# Reshaping a minibinder against a CopG domain protein

Our target was a ribbon-helix-helix CopG domain-containing protein from Enterobacterales: MIAVSLPDDLLAKLDDVVAKTGKKRSYLIRESLSIYLESIEHMNTDKKVELKTSKPFYETLIEEFKESTELVTDARKSPFTMFSDNGKLYVLNAKGNTRALDESSVNKFFDAFKATGSASPISYHDITFNSSYLLAALKNLMEREAL

We started from this 94-residue minibinder: MEKIKEYIEILKYLRRELRKEFKNNPEGLEMIKIGFKLLKRQLKEAKSEEEFKEIALNVMSAILDEMGQEEKFEKYDDFLDEMTEILRKYFLSQ

Co-folded model of the target and the binder:
């Protein structure tokens, strides 16, 4: 058994849920933590598939997007196209502008994703401002089981 | 490298214009701070004027795209050189 201190506003939200559902604090904390930890493990389990290939993420994207693929960002639902050409990775955004994605930044993005599991583009802004596109591409590859 | 100094002044100008646009948006102001910190860090790795320009254009366009400000600065395909020439003409005409 362990004791955990919660911030006052989080505790108030938890107690609201207790009152509304009739479930005990300990049950809600355990269930929430289990769900969160499983979500982290699920994201990190995809490493095993990726480790089988031994490819850097940048190379994976190049190979998987040789054919131009239309995708949508999660938060803004902005359509974009990802494609590779002559060994380089590109995004064509909704405004019709094409941008090359930097190999080092793409690989650092994936290392940070493996460490944190964050689906928030803001979490990666110290690495790249293309993180919305990279998260959508990553989600697409995970749905295809290509990682 | 005198052209690199001029590019830096253009980037500082762009930062000021972005900060005006987001003056009442603390989340946007934080994104500008982080984005220009990233830009500065990557520009330190530039080994030439051409590489400096490429990094500036690539990172700046990604920042503008993520912040919904791409159209504001999209009129120039090579905006660093074009903005530098505009500023030179302006200062010379003073």
């Amino acid at each position: 058994m362990i004791a955990v201190s919660l911030p006052d506003d989080l505790l108030a939200k938890l107690d609201d849920v207790v009152a509304k559902t009739g479930k005990k604090r300990s049950y809600l904390i355990r269930e929430s933590l289990s769900i969160y930890l499983e979500s982290i493990e699920h994201m990190n389990t995809d490493k095993k598939v990726e480790l089988k290939t031994s490819k850097p993420f940048y190379e994976t994207l190049i190979e998987e997007f040789k054919e131009s693929t239309e995708l949508v960002t999660d938060a803004r639902k902005s359509p974009f196209t990802m494609f590779s050409d002559n060994g380089k990775l590109y995004v064509l955004n909704a405004k019709g502008n094409t941008r090359a994605l930097d190999e080092s930044s793409v690989n650092k993005f994936f290392d940070a994703f493996k460490a944190t599991g964050s689906a928030s583009p803001i979490s990666y802004h110290d690495i790249t401002f293309n993180s919305s596109y990279l998260l959508a591409a990553l989600k697409n590859l995970m749905e295809r089981e290509a990682l | 490298m005198e052209k690199i100094k001029e590019y830096i002044e253009i980037l500082k100008y762009l930062r000021r214009e972005l900060r005006k646009e987001f003056k009442n948006n603390p989340e946007g102001l934080e994104m500008i701070k982080i984005g220009f910190k990233l830009l500065k860090r990557q520009l330190k790795e530039a080994k030439s004027e051409e590489e400096f320009k490429e990094i500036a254009l690539n990172v700046m366009s990604a920042i503008l795209d993520e912040m919904g400000q791409e159209e504001k600065f999209e009129k120039y395909d090579d905006f660093l050189d074009e903005m530098t020439e505009i500023l030179r003409k302006y200062f010379l005409s003073q």

Nothing here rests on a binding measurement; every structure and effect is a prediction.

Let's look at the site. From the binder's second helix, Met31 and Ile34 lay against target His125, Leu38 covered target Ile127, Thr128 and Phe129, and Arg41 hydrogen-bonded to the backbone of target Asp126. The third helix supplied Ala62, Ile63 and Glu66 around Phe129, while its Asn58, Ser61 and Asp65 met the target strand carrying Arg99. Binder Glu70 and Glu71 followed in a loop.

Each candidate was compared with the parent, the best design up to that point.

## Leucine in place of Gly35, phenylalanine in place of Leu38, serine in place of Ala62

Per the model, these mutations probably impaired recognition of the target severely. No reliable pose emerged. All three positions had been near target Phe129, so crowding was plausible, though no single mutation could be blamed.

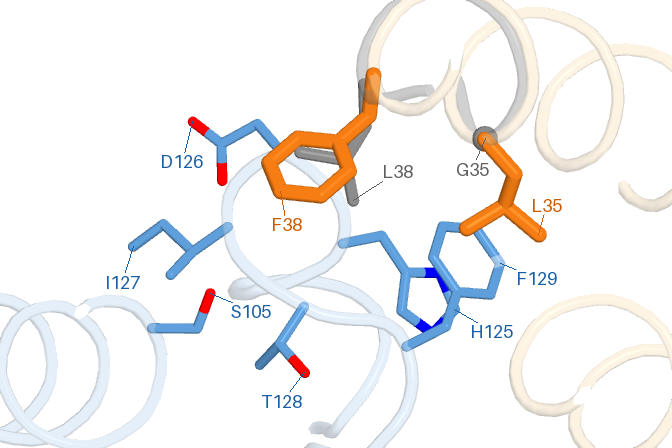
Binder Phe38 and Leu35, laid onto the parent's pose near target His125 to Phe129, with old side chains gray, new ones orange and target residues blue. Here and below, any dashes link polar atoms that lie close in one sampled model; only those that persist from model to model count as bonds in the text.

## Glutamine in place of Glu27, tyrosine in place of Ile34, aspartate in place of Glu74

The predicted binding verdict on this trio was much worse. Ile34 had rested on target His125, whereas the larger tyrosine only grazed the area, and Gln27 stayed out of contact. The pose shifted: Asp74, in the fourth helix, gained a salt bridge to target Arg76, while binder Glu70 lost its hydrogen bonds to target Asn93 and Asn97.

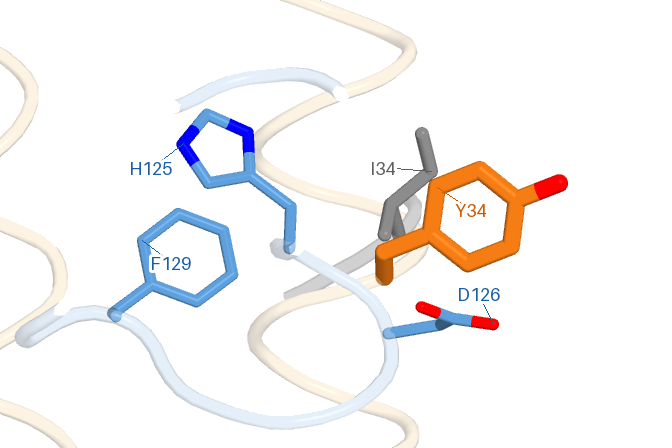
Tyrosine in place of binder Ile34, with target His125, Asp126 and Phe129.

## Methionine in place of Leu38

With methionine here, the binder was predicted to grip the target far worse. Leucine's packing against target Ile127, Thr128 and Phe129 gave way to an uncertain pose. Both side chains are hydrophobic, so I infer that leucine's particular shape mattered.

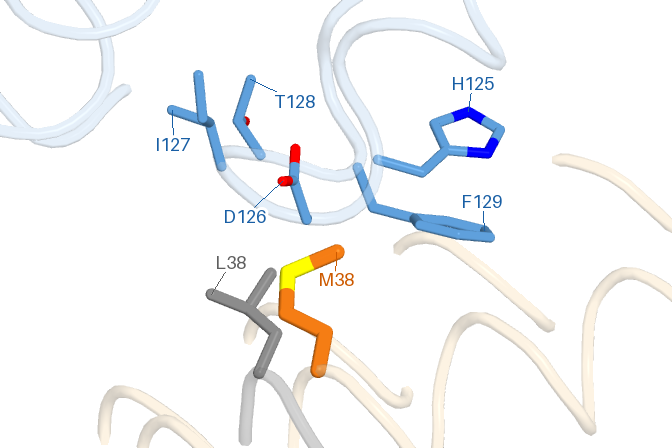
Methionine in place of binder Leu38, with target His125 to Phe129.

## Methionine in place of Arg41, aspartate in place of Ala62, leucine in place of Glu70

Judged against the parent, this candidate's modelled hold was far looser, with no dependable pose. It removed side chains that had hydrogen-bonded to target Asp126, Asn93 and Asn97, and put a charge where alanine had nestled against target Phe129. Any of these could have hurt.

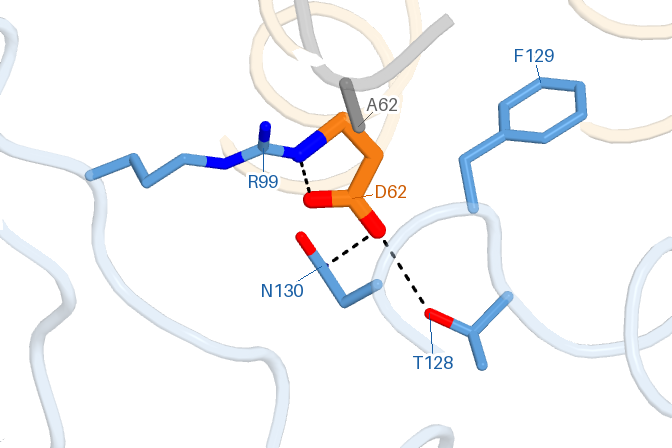
Aspartate in place of binder Ala62, with target Arg99, Thr128, Phe129 and Asn130.

## Isoleucine in place of Leu38, aspartate in place of Ser61, valine in place of Asp65

With these introduced, predicted affinity fell sharply, and the binder could not be placed reliably. Valine could not reproduce Asp65's salt bridge to target Arg99 or its hydrogen bonds to target Asn93 and Tyr133. But Leu38's shape and Ser61's link to Arg99 changed too, leaving the cause open.

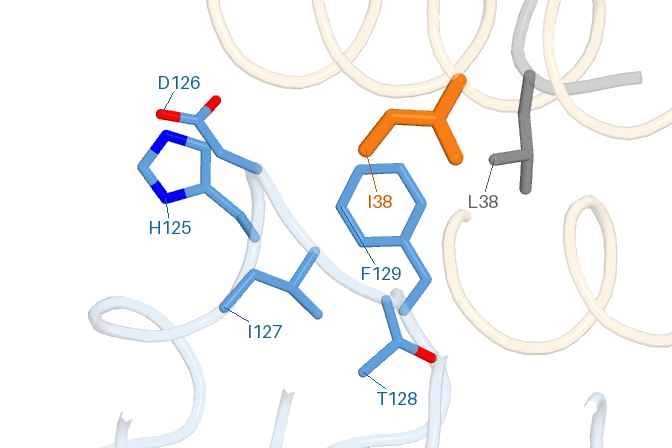
Isoleucine in place of binder Leu38, with target His125 to Phe129.

## Tryptophan in place of Asn58, threonine in place of Ser61, glutamine in place of Asp65

The model's call here was far worse, again without a trustworthy pose. Asn58 had hydrogen-bonded to the backbone of target Ala100, and the other two to target Arg99 and its surroundings. Added bulk or the loss of Asp65's charge may have disrupted this polar patch.

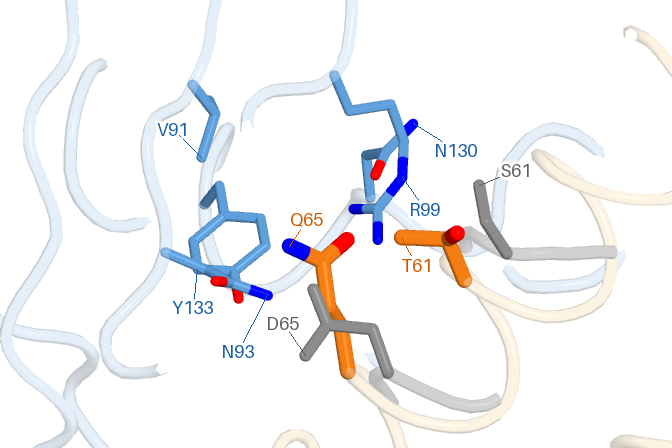
Binder Gln65 and Thr61, laid onto the parent's pose near target Asn93, Arg99 and Tyr133.

## Tyrosine in place of Glu27, asparagine in place of Met31, methionine in place of Ile63

Per the model, this combination probably impaired recognition. Tyr27 newly touched target Ile122, Asn31 traded packing on target His125 for a hydrogen bond, and Met63 still met target Phe129. Binder Glu66 gained hydrogen bonds, but Glu70 lost some and Leu38 left target Thr128. New contacts did not guarantee a better design.

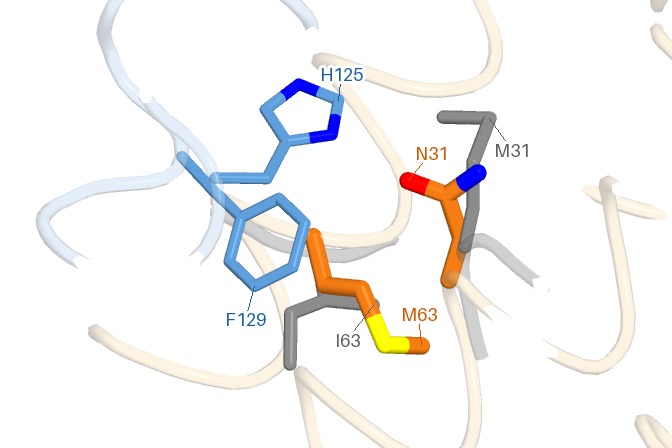
Binder Asn31 and Met63, with target His125 and Phe129.

## Threonine in place of Ile63

The computed binding verdict on this lone mutation was much worse, and the pose became uncertain. Isoleucine had leaned on target Phe129; the smaller, more polar threonine presumably made a poor partner for that ring.

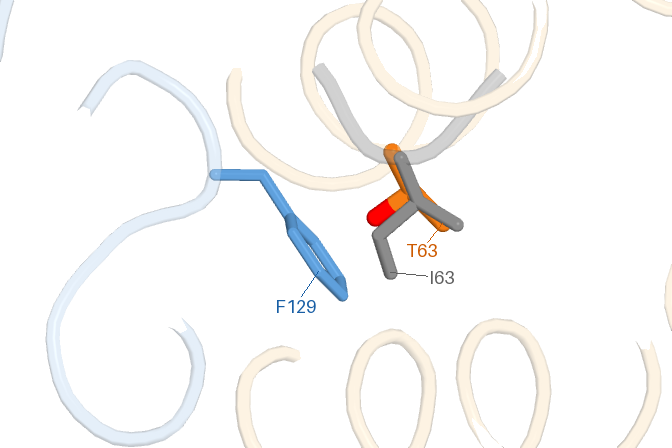
Threonine in place of binder Ile63, with target Phe129.

## Arginine in place of Gln42

With arginine at this second-helix position, the binder was predicted to grip better. Glutamine had only brushed target Ser105 and Ile127. Arginine formed a salt bridge with target Asp102 and a hydrogen bond to Ser105, so its reach and positive charge apparently suited this edge. This candidate became the parent.

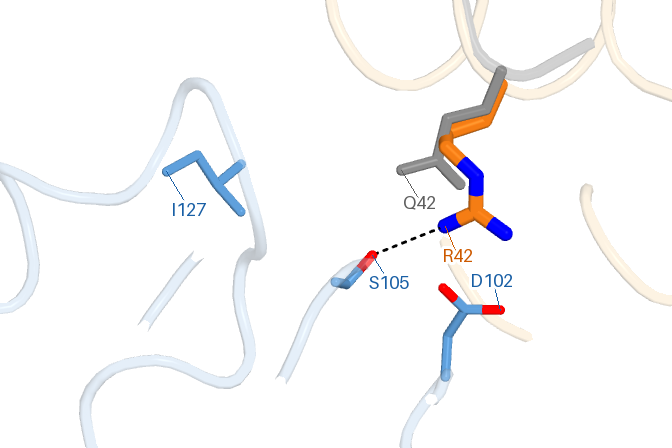
Arginine in place of binder Gln42, with target Asp102, Ser105 and Ile127.

## Isoleucine in place of Leu38, arginine in place of Asn58, arginine in place of Ala62

Judged against the new parent, the predicted hold was far looser, and no convincing pose appeared. Ala62 had fitted against target Arg99 and Phe129, where an arginine risked crowding and charge repulsion. The accompanying mutations kept that a guess.

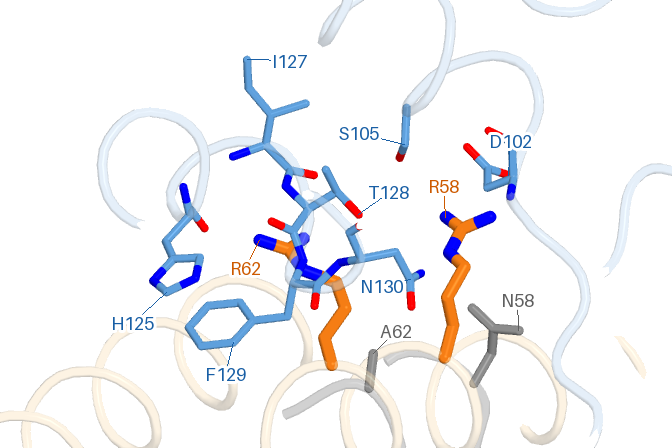
Binder Arg62 and Arg58, laid onto the parent's pose near target Asp102, Ser105 and Phe129.

## Tryptophan in place of Ser61

With tryptophan introduced, predicted affinity dropped steeply. Serine's hydrogen bonds to target Arg99 gave way to packing against target Asn97 and Arg99. The large, rigid ring was probably ill suited to this polar strand.

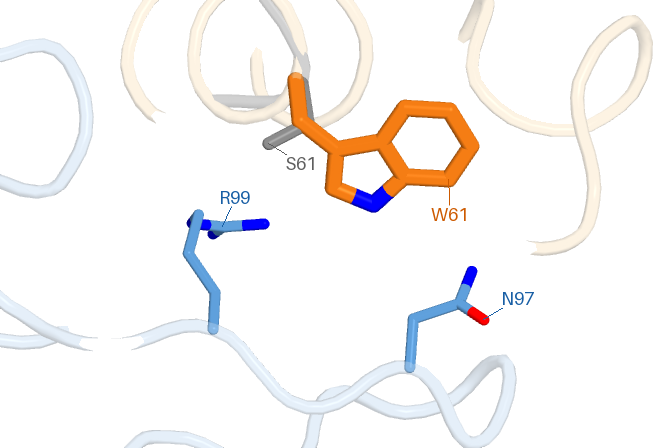
Tryptophan in place of binder Ser61, with target Asn97 and Arg99.

## Glutamate in place of Gly35, valine in place of Leu38, aspartate in place of Ala62

The computed call was far worse, with the pose unresolved. Two negative charges arrived near target Phe129 while Leu38 was shortened, all plausibly bad for hydrophobic packing, though their effects could not be separated.

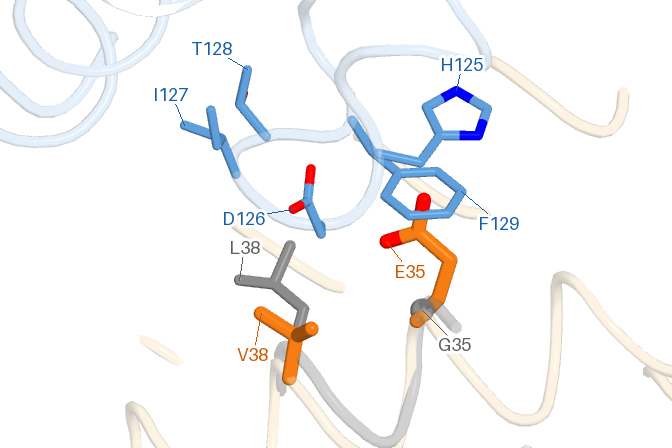
Binder Val38 and Glu35, laid onto the parent's pose near target His125 to Phe129.

## Aspartate in place of Ser61, arginine in place of Gly68, lysine in place of Ser93

Per the model, these mutations probably enhanced recognition. Asp61 exchanged serine's hydrogen bonds for a salt bridge with target Arg99. Arg68, in the third helix, hydrogen-bonded through its backbone to target Arg76, which glycine had only grazed; binder Lys93, in a loop, made no lasting contact. Binder Met31 and Ile34 gained packing on target Phe129, while Asn58, Glu66 and Glu70 each lost a polar contact.

The credit belonged to the set, which became the parent. Notice that Asp61 had also appeared in a much poorer candidate, in different company.

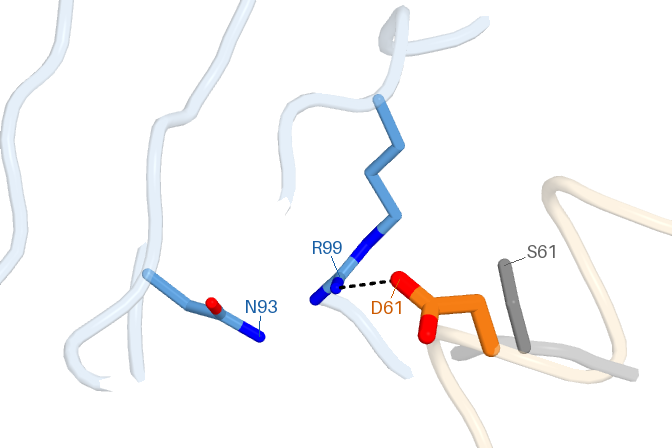
Aspartate in place of binder Ser61, with target Asn93 and Arg99.

## Histidine in place of Glu70

The predicted binding verdict was steady, so the parent stayed. By now Glu70 only skimmed target Arg76 and Ile122. Histidine added a backbone hydrogen bond to Arg76, but binder Met31 and Glu71 lost packing, perhaps offsetting it.

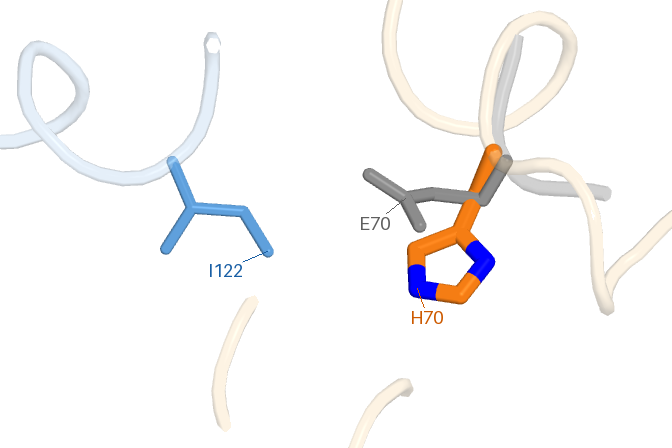
Histidine in place of binder Glu70, with target Ile122.

## Lysine in place of Glu71, lysine in place of Glu74, phenylalanine in place of Tyr90

With these, the binder was expected to grip about the same, and the parent remained. Like the glutamates, both lysines lay against target Arg76, with Lys71 also on target Ala75, suggesting that charge mattered little there. Position 90, in the fourth helix, stayed off the interface.

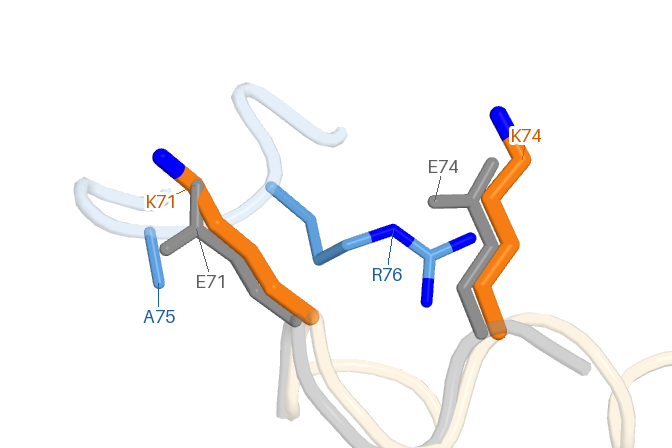
Binder Lys71 and Lys74, with target Ala75 and Arg76.

## Lysine in place of Arg41, methionine in place of Asp61, lysine in place of Glu74

Judged against the parent, the modelled hold was neither firmer nor looser, and these mutations were dropped. Lys41 lost the hydrogen bond to target Asp126, Met61 traded its salt bridge for packing on target Asn97 and Arg99, and Lys74 still touched target Arg76. The contacts did not explain this tolerance, but neither lost bond appeared essential.

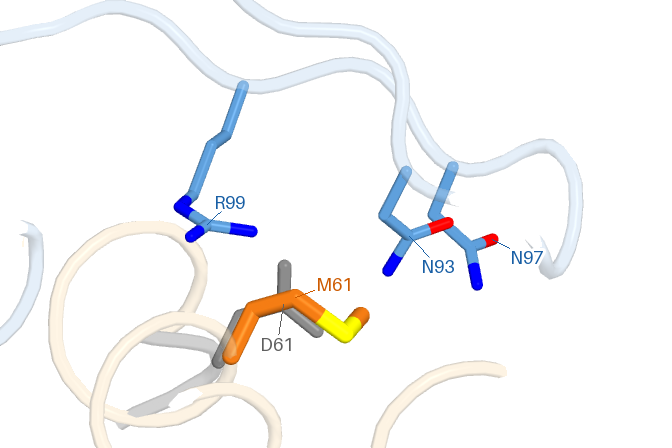
Methionine in place of binder Asp61, with target Asn93, Asn97 and Arg99.

## The resulting design

The best design carried Arg42, Asp61, Arg68 and Lys93, and was predicted to bind far better than the start, with a confidently modelled interface: MEKIKEYIEILKYLRRELRKEFKNNPEGLEMIKIGFKLLKRRLKEAKSEEEFKEIALNVMDAILDEMRQEEKFEKYDDFLDEMTEILRKYFLKQ

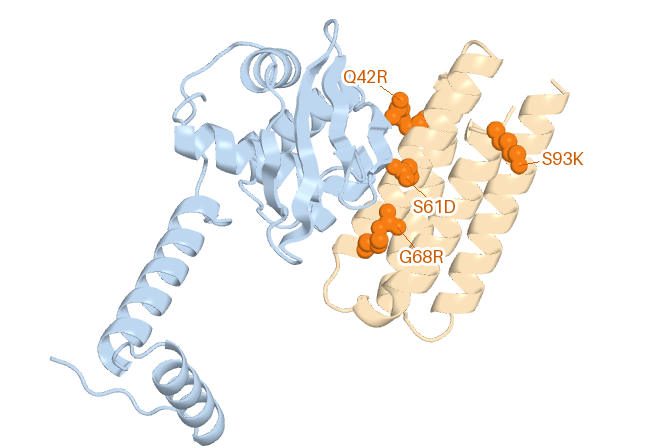
The final complex, target pale blue and binder pale orange, with mutated side chains as orange spheres.

So what did this target want? The predictions favored a snug hydrophobic surface around target His125 and Phe129, built from binder Met31, Ile34, Leu38, Ala62 and Ile63. Leu38 and Ile63 were sensitive even to single mutations. Gly35 and Ala62 seemed best left small, although they changed only in combinations.

Around that core, the predictions favored complementary polar groups: binder Arg42 facing target Asp102, Asp65 facing target Arg99, and Glu66 hydrogen-bonding to target His125 and Ser132. Position 61 accommodated serine, aspartate or methionine, and the positions near target Arg76 were forgiving. They argued against tryptophan at 61, threonine at 63, any tested replacement for Leu38 and, more tentatively, charge or bulk crowded against Phe129.